A nanobody against an Rrf2 family transcriptional regulator

The surface this nanobody covers is a patch of loops and neighbouring helices, rich in polar and charged side chains. It belongs to an Rrf2 family transcriptional regulator from a candidate division Zixibacteria bacterium. All structures and binding effects described here are inferred by computation, not observed.

Target sequence: MQISRKADYALRAITFLVNQPENKRSSISEIAESEGIPRDFLAKILKELCRTGFLKSFQGVTGGYQLAKDKSQISFLNVIEAMQGEVKVNMCVDDNGGCQCNHRISCTMLPFWKKIQKNVVRDLSEVTFDDPKFIRK

Starting nanobody: QVQLVESGGGLVQPGGSLRLSCVDSRSDIEVLRMNWYRQAPGKERELVAALFKYGKTKYADSVKGRFTISRDNAKNTVYLQMRDLKPEDTAVYYCNLLLRRPTLIPPWGQGTQVTVSS

Folding the sequences together gives this model.
Amino acid sequence: MQISRKADYALRAITFLVNQPENKRSSISEIAESEGIPRDFLAKILKELCRTGFLKSFQGVTGGYQLAKDKSQISFLNVIEAMQGEVKVNMCVDDNGGCQCNHRISCTMLPFWKKIQKNVVRDLSEVTFDDPKFIRK
Amino acid sequence: QVQLVESGGGLVQPGGSLRLSCVDSRSDIEVLRMNWYRQAPGKERELVAALFKYGKTKYADSVKGRFTISRDNAKNTVYLQMRDLKPEDTAVYYCNLLLRRPTLIPPWGQGTQVTVSS
């Protein structure tokens, strides 16, 4: 399992927005400069974050981006899955043709991988953006 | 359509107790965390308590040890048991959810008023 660059940048963009005053509309330039994200890639990420319900956008010279949800309603799992699809630790836990070996029914490794998968998903779901560790000084 | 209805508020003397209820009418969407918030006049809405799907809880420092969040899965109901209530607990209380599918955001309900006065 690897967190994609798209998901990583999405997490950074949301962390930036969590640290803004509630009513501030942040421009793409502000987010890109603060988080070190290429502007053209950030534009695609912000558009997707709006489409998936994390952000709202405003047009015009006073426009920009804001959170569309309270920060206690957003987890790392939400953002990662919105950017790259359902989290899977390996092919064995993927219900869509993941197992490639002849031991599918009797596989001694599968129960072990399912336990790891459950723990990873649980941990990612419990990292939420209301954690005070996301507040920047 | 998801709709959250809060109830159980009222007027209570300091030191008293109330149990708030939040009914969730949807059962087909994975809920990762259930939250109780409060908003006092002239203040921002703040998180009071959270119950994660797997049993972890979080509480605001101001209510820790006095408030308990719980769930009855059979009734799709989330509770906030409030004990040793203080005047600073006076607020409108709201519930809301963290869903696995973020495009399905439950709207805020009307909330339930809790008033603690002598």

Numbering runs sequentially along each chain and follows no antibody scheme. At the start, the binder's CDR3 lies along the target's Gln73 to Glu81, CDR1 reaches Ser125, Thr128 and Asp130, and CDR2 rests against the helix bearing Arg122 and Glu126. Framework residues meet the target's Ser72. Each candidate edits the working design, the best so far, and is compared with it.

The first candidate combines M34S in CDR1 with L104R and P106D in CDR3, where none of the old residues has a steady target contact. It ranks higher and becomes the working design. Arg104 packs against the target's Arg51 and hydrogen-bonds to its backbone, while Asp106 forms a salt bridge with Lys69 and a hydrogen bond with Gln73. Ser34 makes no lasting contact. The new polar contacts plausibly help, though this comparison cannot credit any single edit.

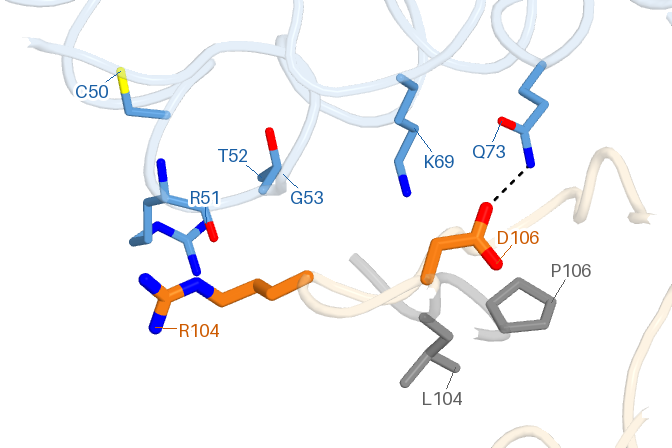
L104R and P106D near the target's Arg51, Lys69 and Gln73, with the old binder laid onto the new pose, old side chains gray, new ones orange and target residues blue. Each close-up shows one of several predicted models, with close polar atoms joined by dashes; the text follows the consensus of the predictions, so the two can differ.

Next comes K53Q, at a CDR2 lysine with no steady hold on the target. The candidate ranks lower. Gln53 finds no partner either. Elsewhere, the binder's Leu98 loses its packing on Ile74 and Ser75, and Arg104 trades packing on Arg51 for a hydrogen bond to the backbone of Cys50. Any effect seems indirect, since contacts at the edited position do not explain it.

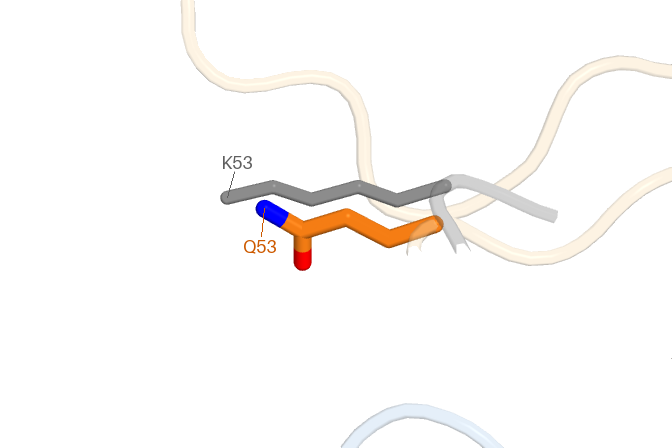
K53Q, with no target residue near enough to draw.

F52K replaces a CDR2 ring that packs against the target's Glu126. By the model, this candidate is much less likely to bind. Lys52 still lies against Glu126 but forms no salt bridge, and the binder's Arg33 and Leu98 lose some packing. An opposite charge is apparently a poor substitute for a broad, rigid ring here.

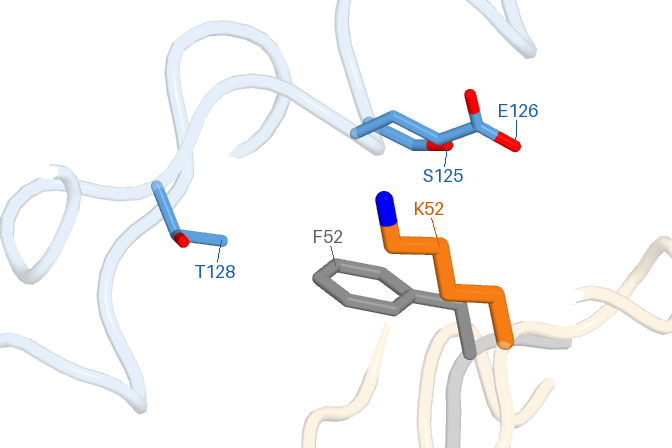
F52K beside the target's Ser125, Glu126 and Thr128.

In CDR3, R100Q changes an arginine that packs on the target's Leu77, forms a salt bridge with Glu81 and hydrogen-bonds through its backbone to Asn78. The result ranks lower. Gln100 keeps only the backbone bond, and the binder's Asp106 loses its bond to Gln73. Arginine probably suits this spot because its long stem can cover a leucine while its charged tip reaches a glutamate.

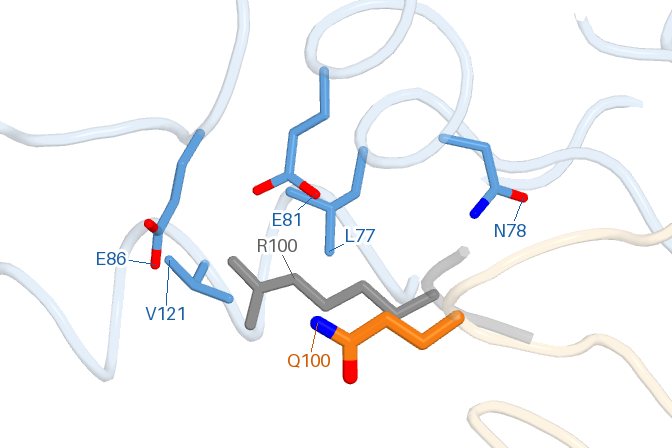
R100Q among the target's Leu77, Asn78, Glu81, Glu86 and Val121.

L97I alters a residue whose contact is a backbone hydrogen bond to the target's Gln73. The ranking is essentially unchanged, and the working design keeps leucine. Ile97 only grazes Gln73, Leu98 comes off Ile74 and Ser75, and Arg104 stops packing on Arg51. Since these contacts can vanish without evident cost, their loss is a weak explanation for other outcomes.

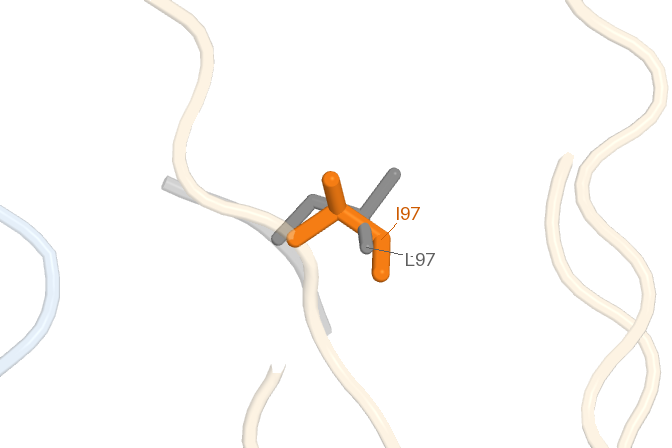
L97I, with no target residue within drawing range.

R33D reverses the charge of a CDR1 arginine that packs on the target's Ser72, hydrogen-bonds to Thr128 and forms a salt bridge with Asp130. This candidate ranks far lower. The model cannot place it confidently, so there are no new contacts to read. A short, negative side chain would presumably fall short of the old partners and repel Asp130.

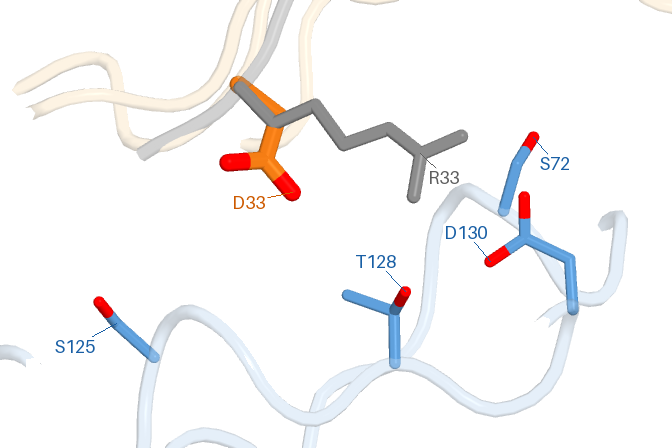
R33D laid onto the working design's pose, near the target's Ser72, Ser125, Thr128 and Asp130.

Another candidate joins R33Q, L98H and T103Q. Arg33 has the partners just described, Leu98 packs on the target's Gln73, Ile74 and Ser75, and the backbone of Thr103 bonds to Lys69. The combination is less likely to bind, by the model. Gln33 merely brushes Ser72 and Thr128, with no salt bridge. His98 gives up Ile74 but hydrogen-bonds to Asn78, and Gln103 retains the backbone bond. The binder's Asn96 and Asp106 also lose their bonds to Gln73. The missing charge at 33 is a reasonable suspect, but the edits cannot be separated.

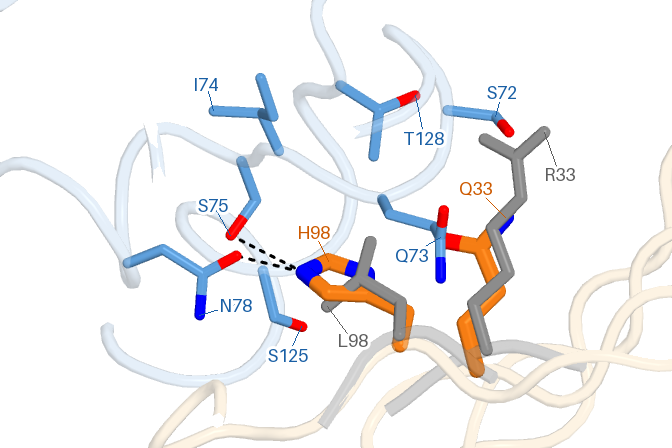
L98H and R33Q, with the target's Ser72 to Ser75, Asn78, Ser125 and Thr128.

F52L, L98I and R100D together replace the ring on the target's Glu126, the leucine along Gln73 to Ser75, and the arginine at Leu77, Asn78 and Glu81. The ranking falls a long way, and no reliable pose emerges. Asp100 would bring a negative charge toward Glu81 and Leu52 would remove the ring, so either could contribute. Ile98 cannot be judged on its own.

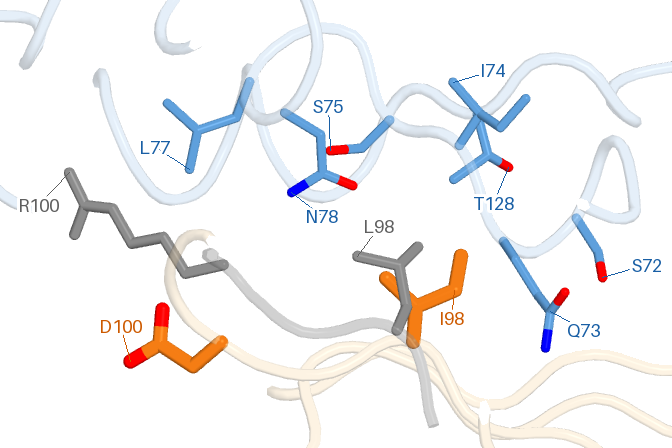
L98I and R100D, with the target's Ser72 to Ser75, Leu77, Asn78 and Thr128.

Y54V shrinks a CDR2 tyrosine that packs on the target's Arg122. The model rates the candidate far less likely to bind. Val54 still touches Arg122, and the binder's Lys56 even gains a salt bridge with Glu126, while Arg33 and Leu98 lose some packing. An aromatic face can stack against arginine's flat, charged group, and valine probably cannot replace that interaction.

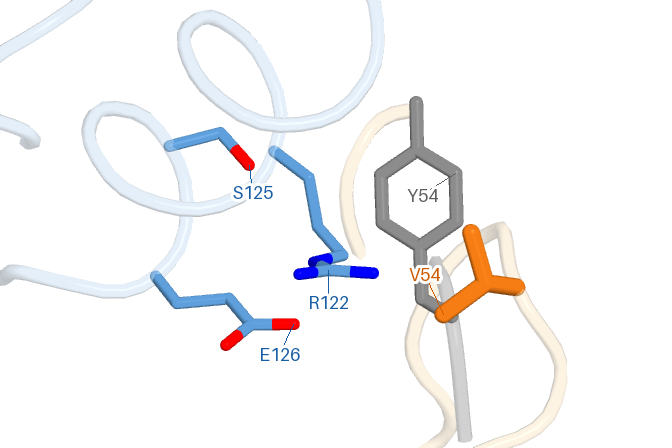
Y54V beside the target's Arg122, Ser125 and Glu126.

With F52Y, the binder's ring against Glu126 gains a hydroxyl. This ranks lower. Tyr52 still packs on the target's Glu126 but adds no hydrogen bond, and Arg33, Leu98 and Arg104 each lose some packing. The drop is smaller than with lysine, suggesting that the ring is useful and that the hydroxyl is awkward to accommodate.

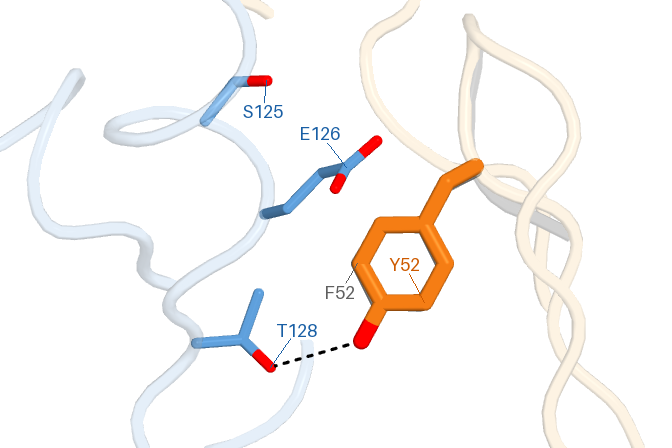
F52Y next to the target's Ser125, Glu126 and Thr128.

L32T, Y54R and R104K arrive together. Leu32 packs on the target's Ser125, Tyr54 on Arg122, and Arg104 on Arg51, whose backbone it also bonds. The candidate ranks much lower. Thr32 stays on Ser125, Arg54 puts a positive charge beside Arg122, and Lys104 leaves Arg51 for Gly53. The binder's Arg101 gains a salt bridge with Glu86. Losing the ring at 54 and adding repulsion would fit the valine result, though the other edits may share the cost.

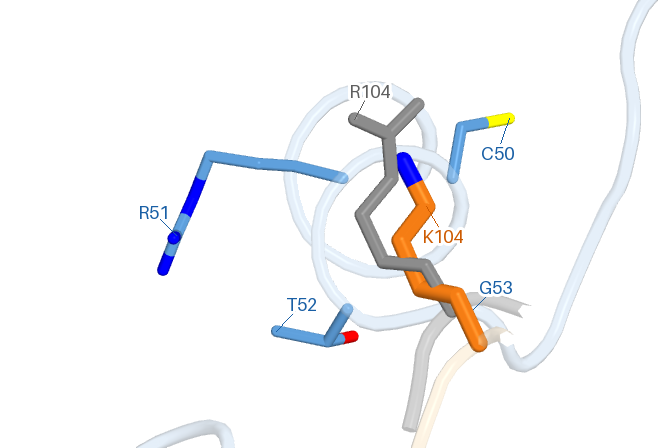
R104K near the target's Cys50, Arg51, Thr52 and Gly53.

The next candidate carries F52R, R100Y and P102L. It replaces the ring on the target's Glu126, the arginine paired with Glu81, and a proline that packs on the target's Phe54. By the model, binding is much less likely, and the pose is too uncertain to interpret. The other substitutions tried alone at 52 and 100 all rank lower, so those positions are suspects. The part played by Leu102 is unknown.

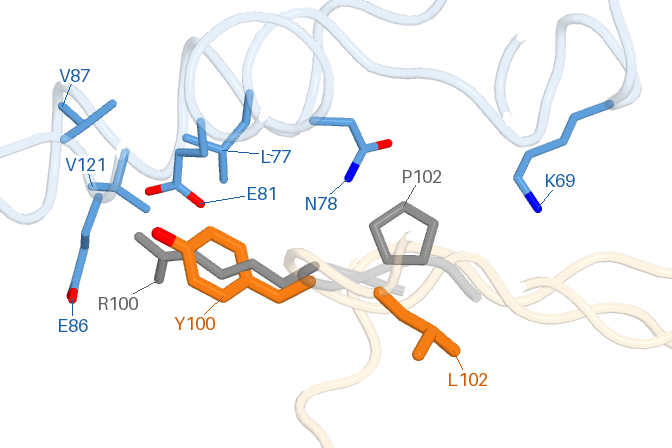
R100Y and P102L laid onto the working design's pose, with the target's Lys69, Leu77, Asn78, Glu81, Glu86 and Val121.

Y54Q puts a flexible amide in place of the tyrosine on the target's Arg122. It ranks far lower. Gln54 still packs on Arg122, the binder's Tyr37 and Arg100 pick up packing on Ser72 and Val121, and Arg33 and Leu98 lose some. With both nonpolar valine and polar glutamine faring poorly, the ring's size and flatness are probably what this position needs.

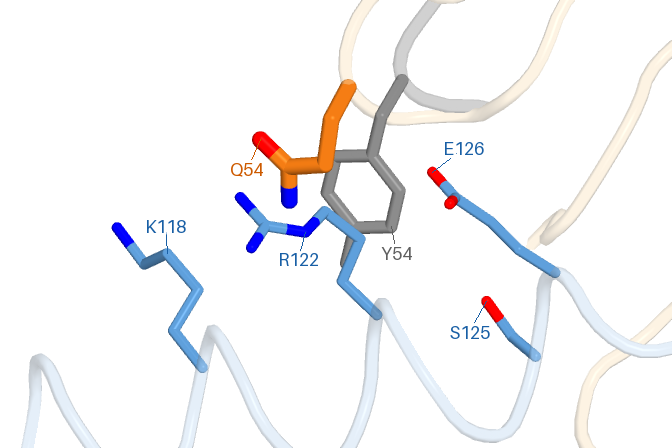
Y54Q with the target's Lys118, Arg122, Ser125 and Glu126.

R101N changes a CDR3 arginine that only skims the target's Glu86. This candidate is more likely to bind, by the model, and becomes the working design. Asn101 has no steady target contact, while the binder's Arg104 loses its packing on Arg51 and Asp106 its salt bridge with Lys69. The contacts do not account for the gain. Asparagine may simply suit the loop's turn.

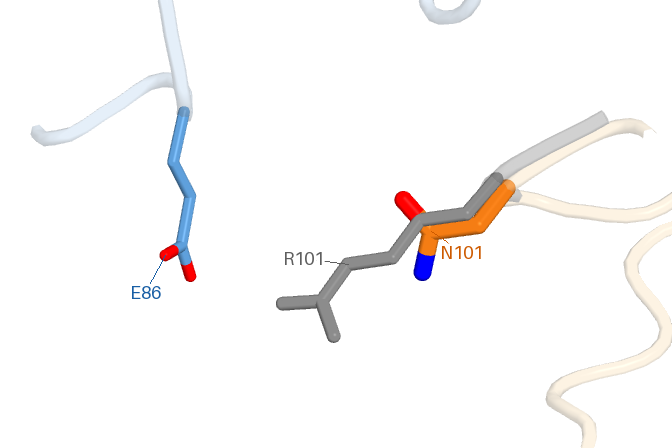
R101N near the target's Glu86.

T103P replaces the threonine whose backbone hydrogen-bonds to the target's Lys69. It ranks higher and is carried forward. Pro103 keeps that bond, and the backbone of Arg104 now bonds to Lys69 too. The binder's Asn35 and Tyr37 gain hydrogen bonds to Gln73 as Asn96 loses its own, Pro102 leaves the target's Phe54, and Arg33 leaves Ser72. Proline restricts backbone motion and may hold CDR3 in a shape that fits this surface.

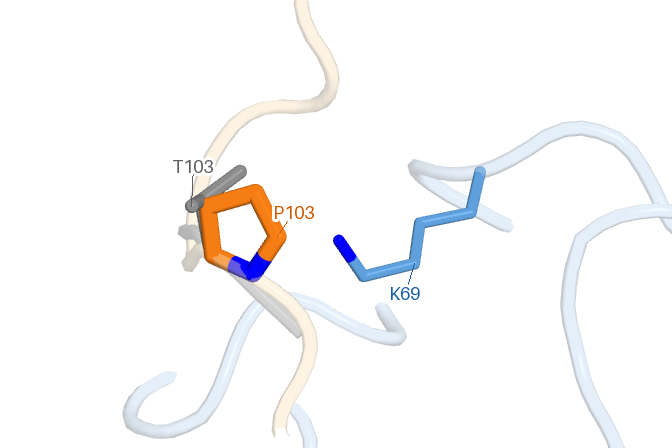
T103P beside the target's Lys69.

D106P restores the original proline in place of an aspartate that, in the current working design, packs on the target's Lys69 and again forms a salt bridge with it. The candidate ranks lower, so aspartate stays. Pro106 packs on Gln73 instead, and the binder's Asn35 and Tyr37 lose their hydrogen bonds to that residue. This single edit supports a contribution from Asp106, probably through the charge pair and the loop placement that accompanies it.

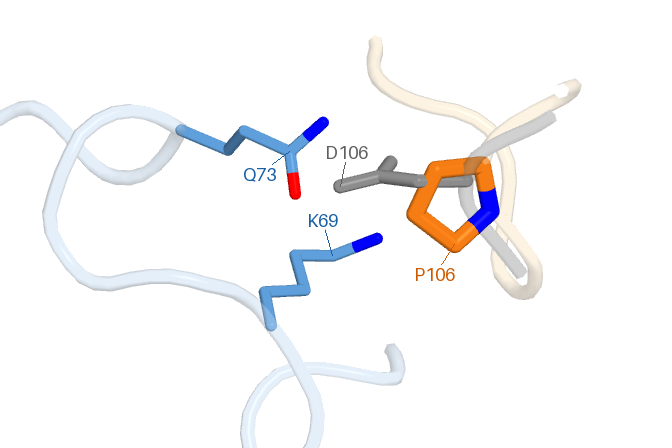
D106P near the target's Lys69 and Gln73.

The best design overall carries M34S, R101N, T103P, L104R and P106D. It ranks far higher than the starting nanobody, and its predicted interface is confident.

Final nanobody: QVQLVESGGGLVQPGGSLRLSCVDSRSDIEVLRSNWYRQAPGKERELVAALFKYGKTKYADSVKGRFTISRDNAKNTVYLQMRDLKPEDTAVYYCNLLLRNPPRIDPWGQGTQVTVSS

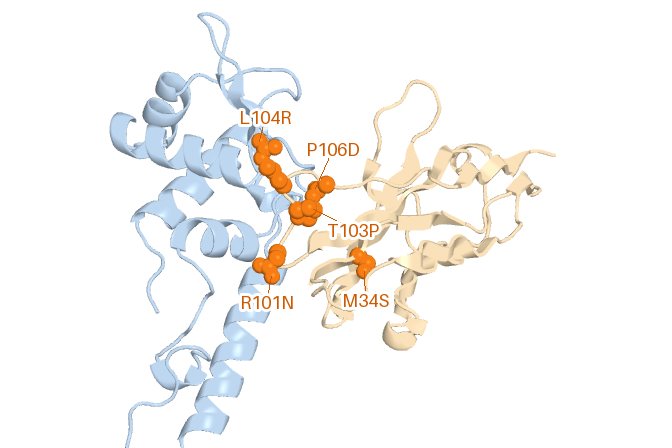
The whole final complex, with the target pale blue, the binder pale orange and side chains that differ from the start as orange spheres.

Against this target, the predictions favor long, positive side chains at binder positions 33 and 100, facing Asp130 and Glu81, and an acidic one at 106, facing Lys69. They favor aromatic rings in CDR2, with phenylalanine at 52 against Glu126 and tyrosine at 54 against Arg122. In CDR3, whose backbone bonds to the target's Lys69, Gln73 and Asn78, they prefer proline at 103 and asparagine at 101 to the starting residues. Ser34 and Arg104 are carried along without being tested alone, and position 97 accepts leucine or isoleucine.

The predictions argue against removing either CDR2 ring, adding a hydroxyl at 52, dropping the charge at 100, or placing like charges together, most clearly an acid at 33 beside the target's Asp130.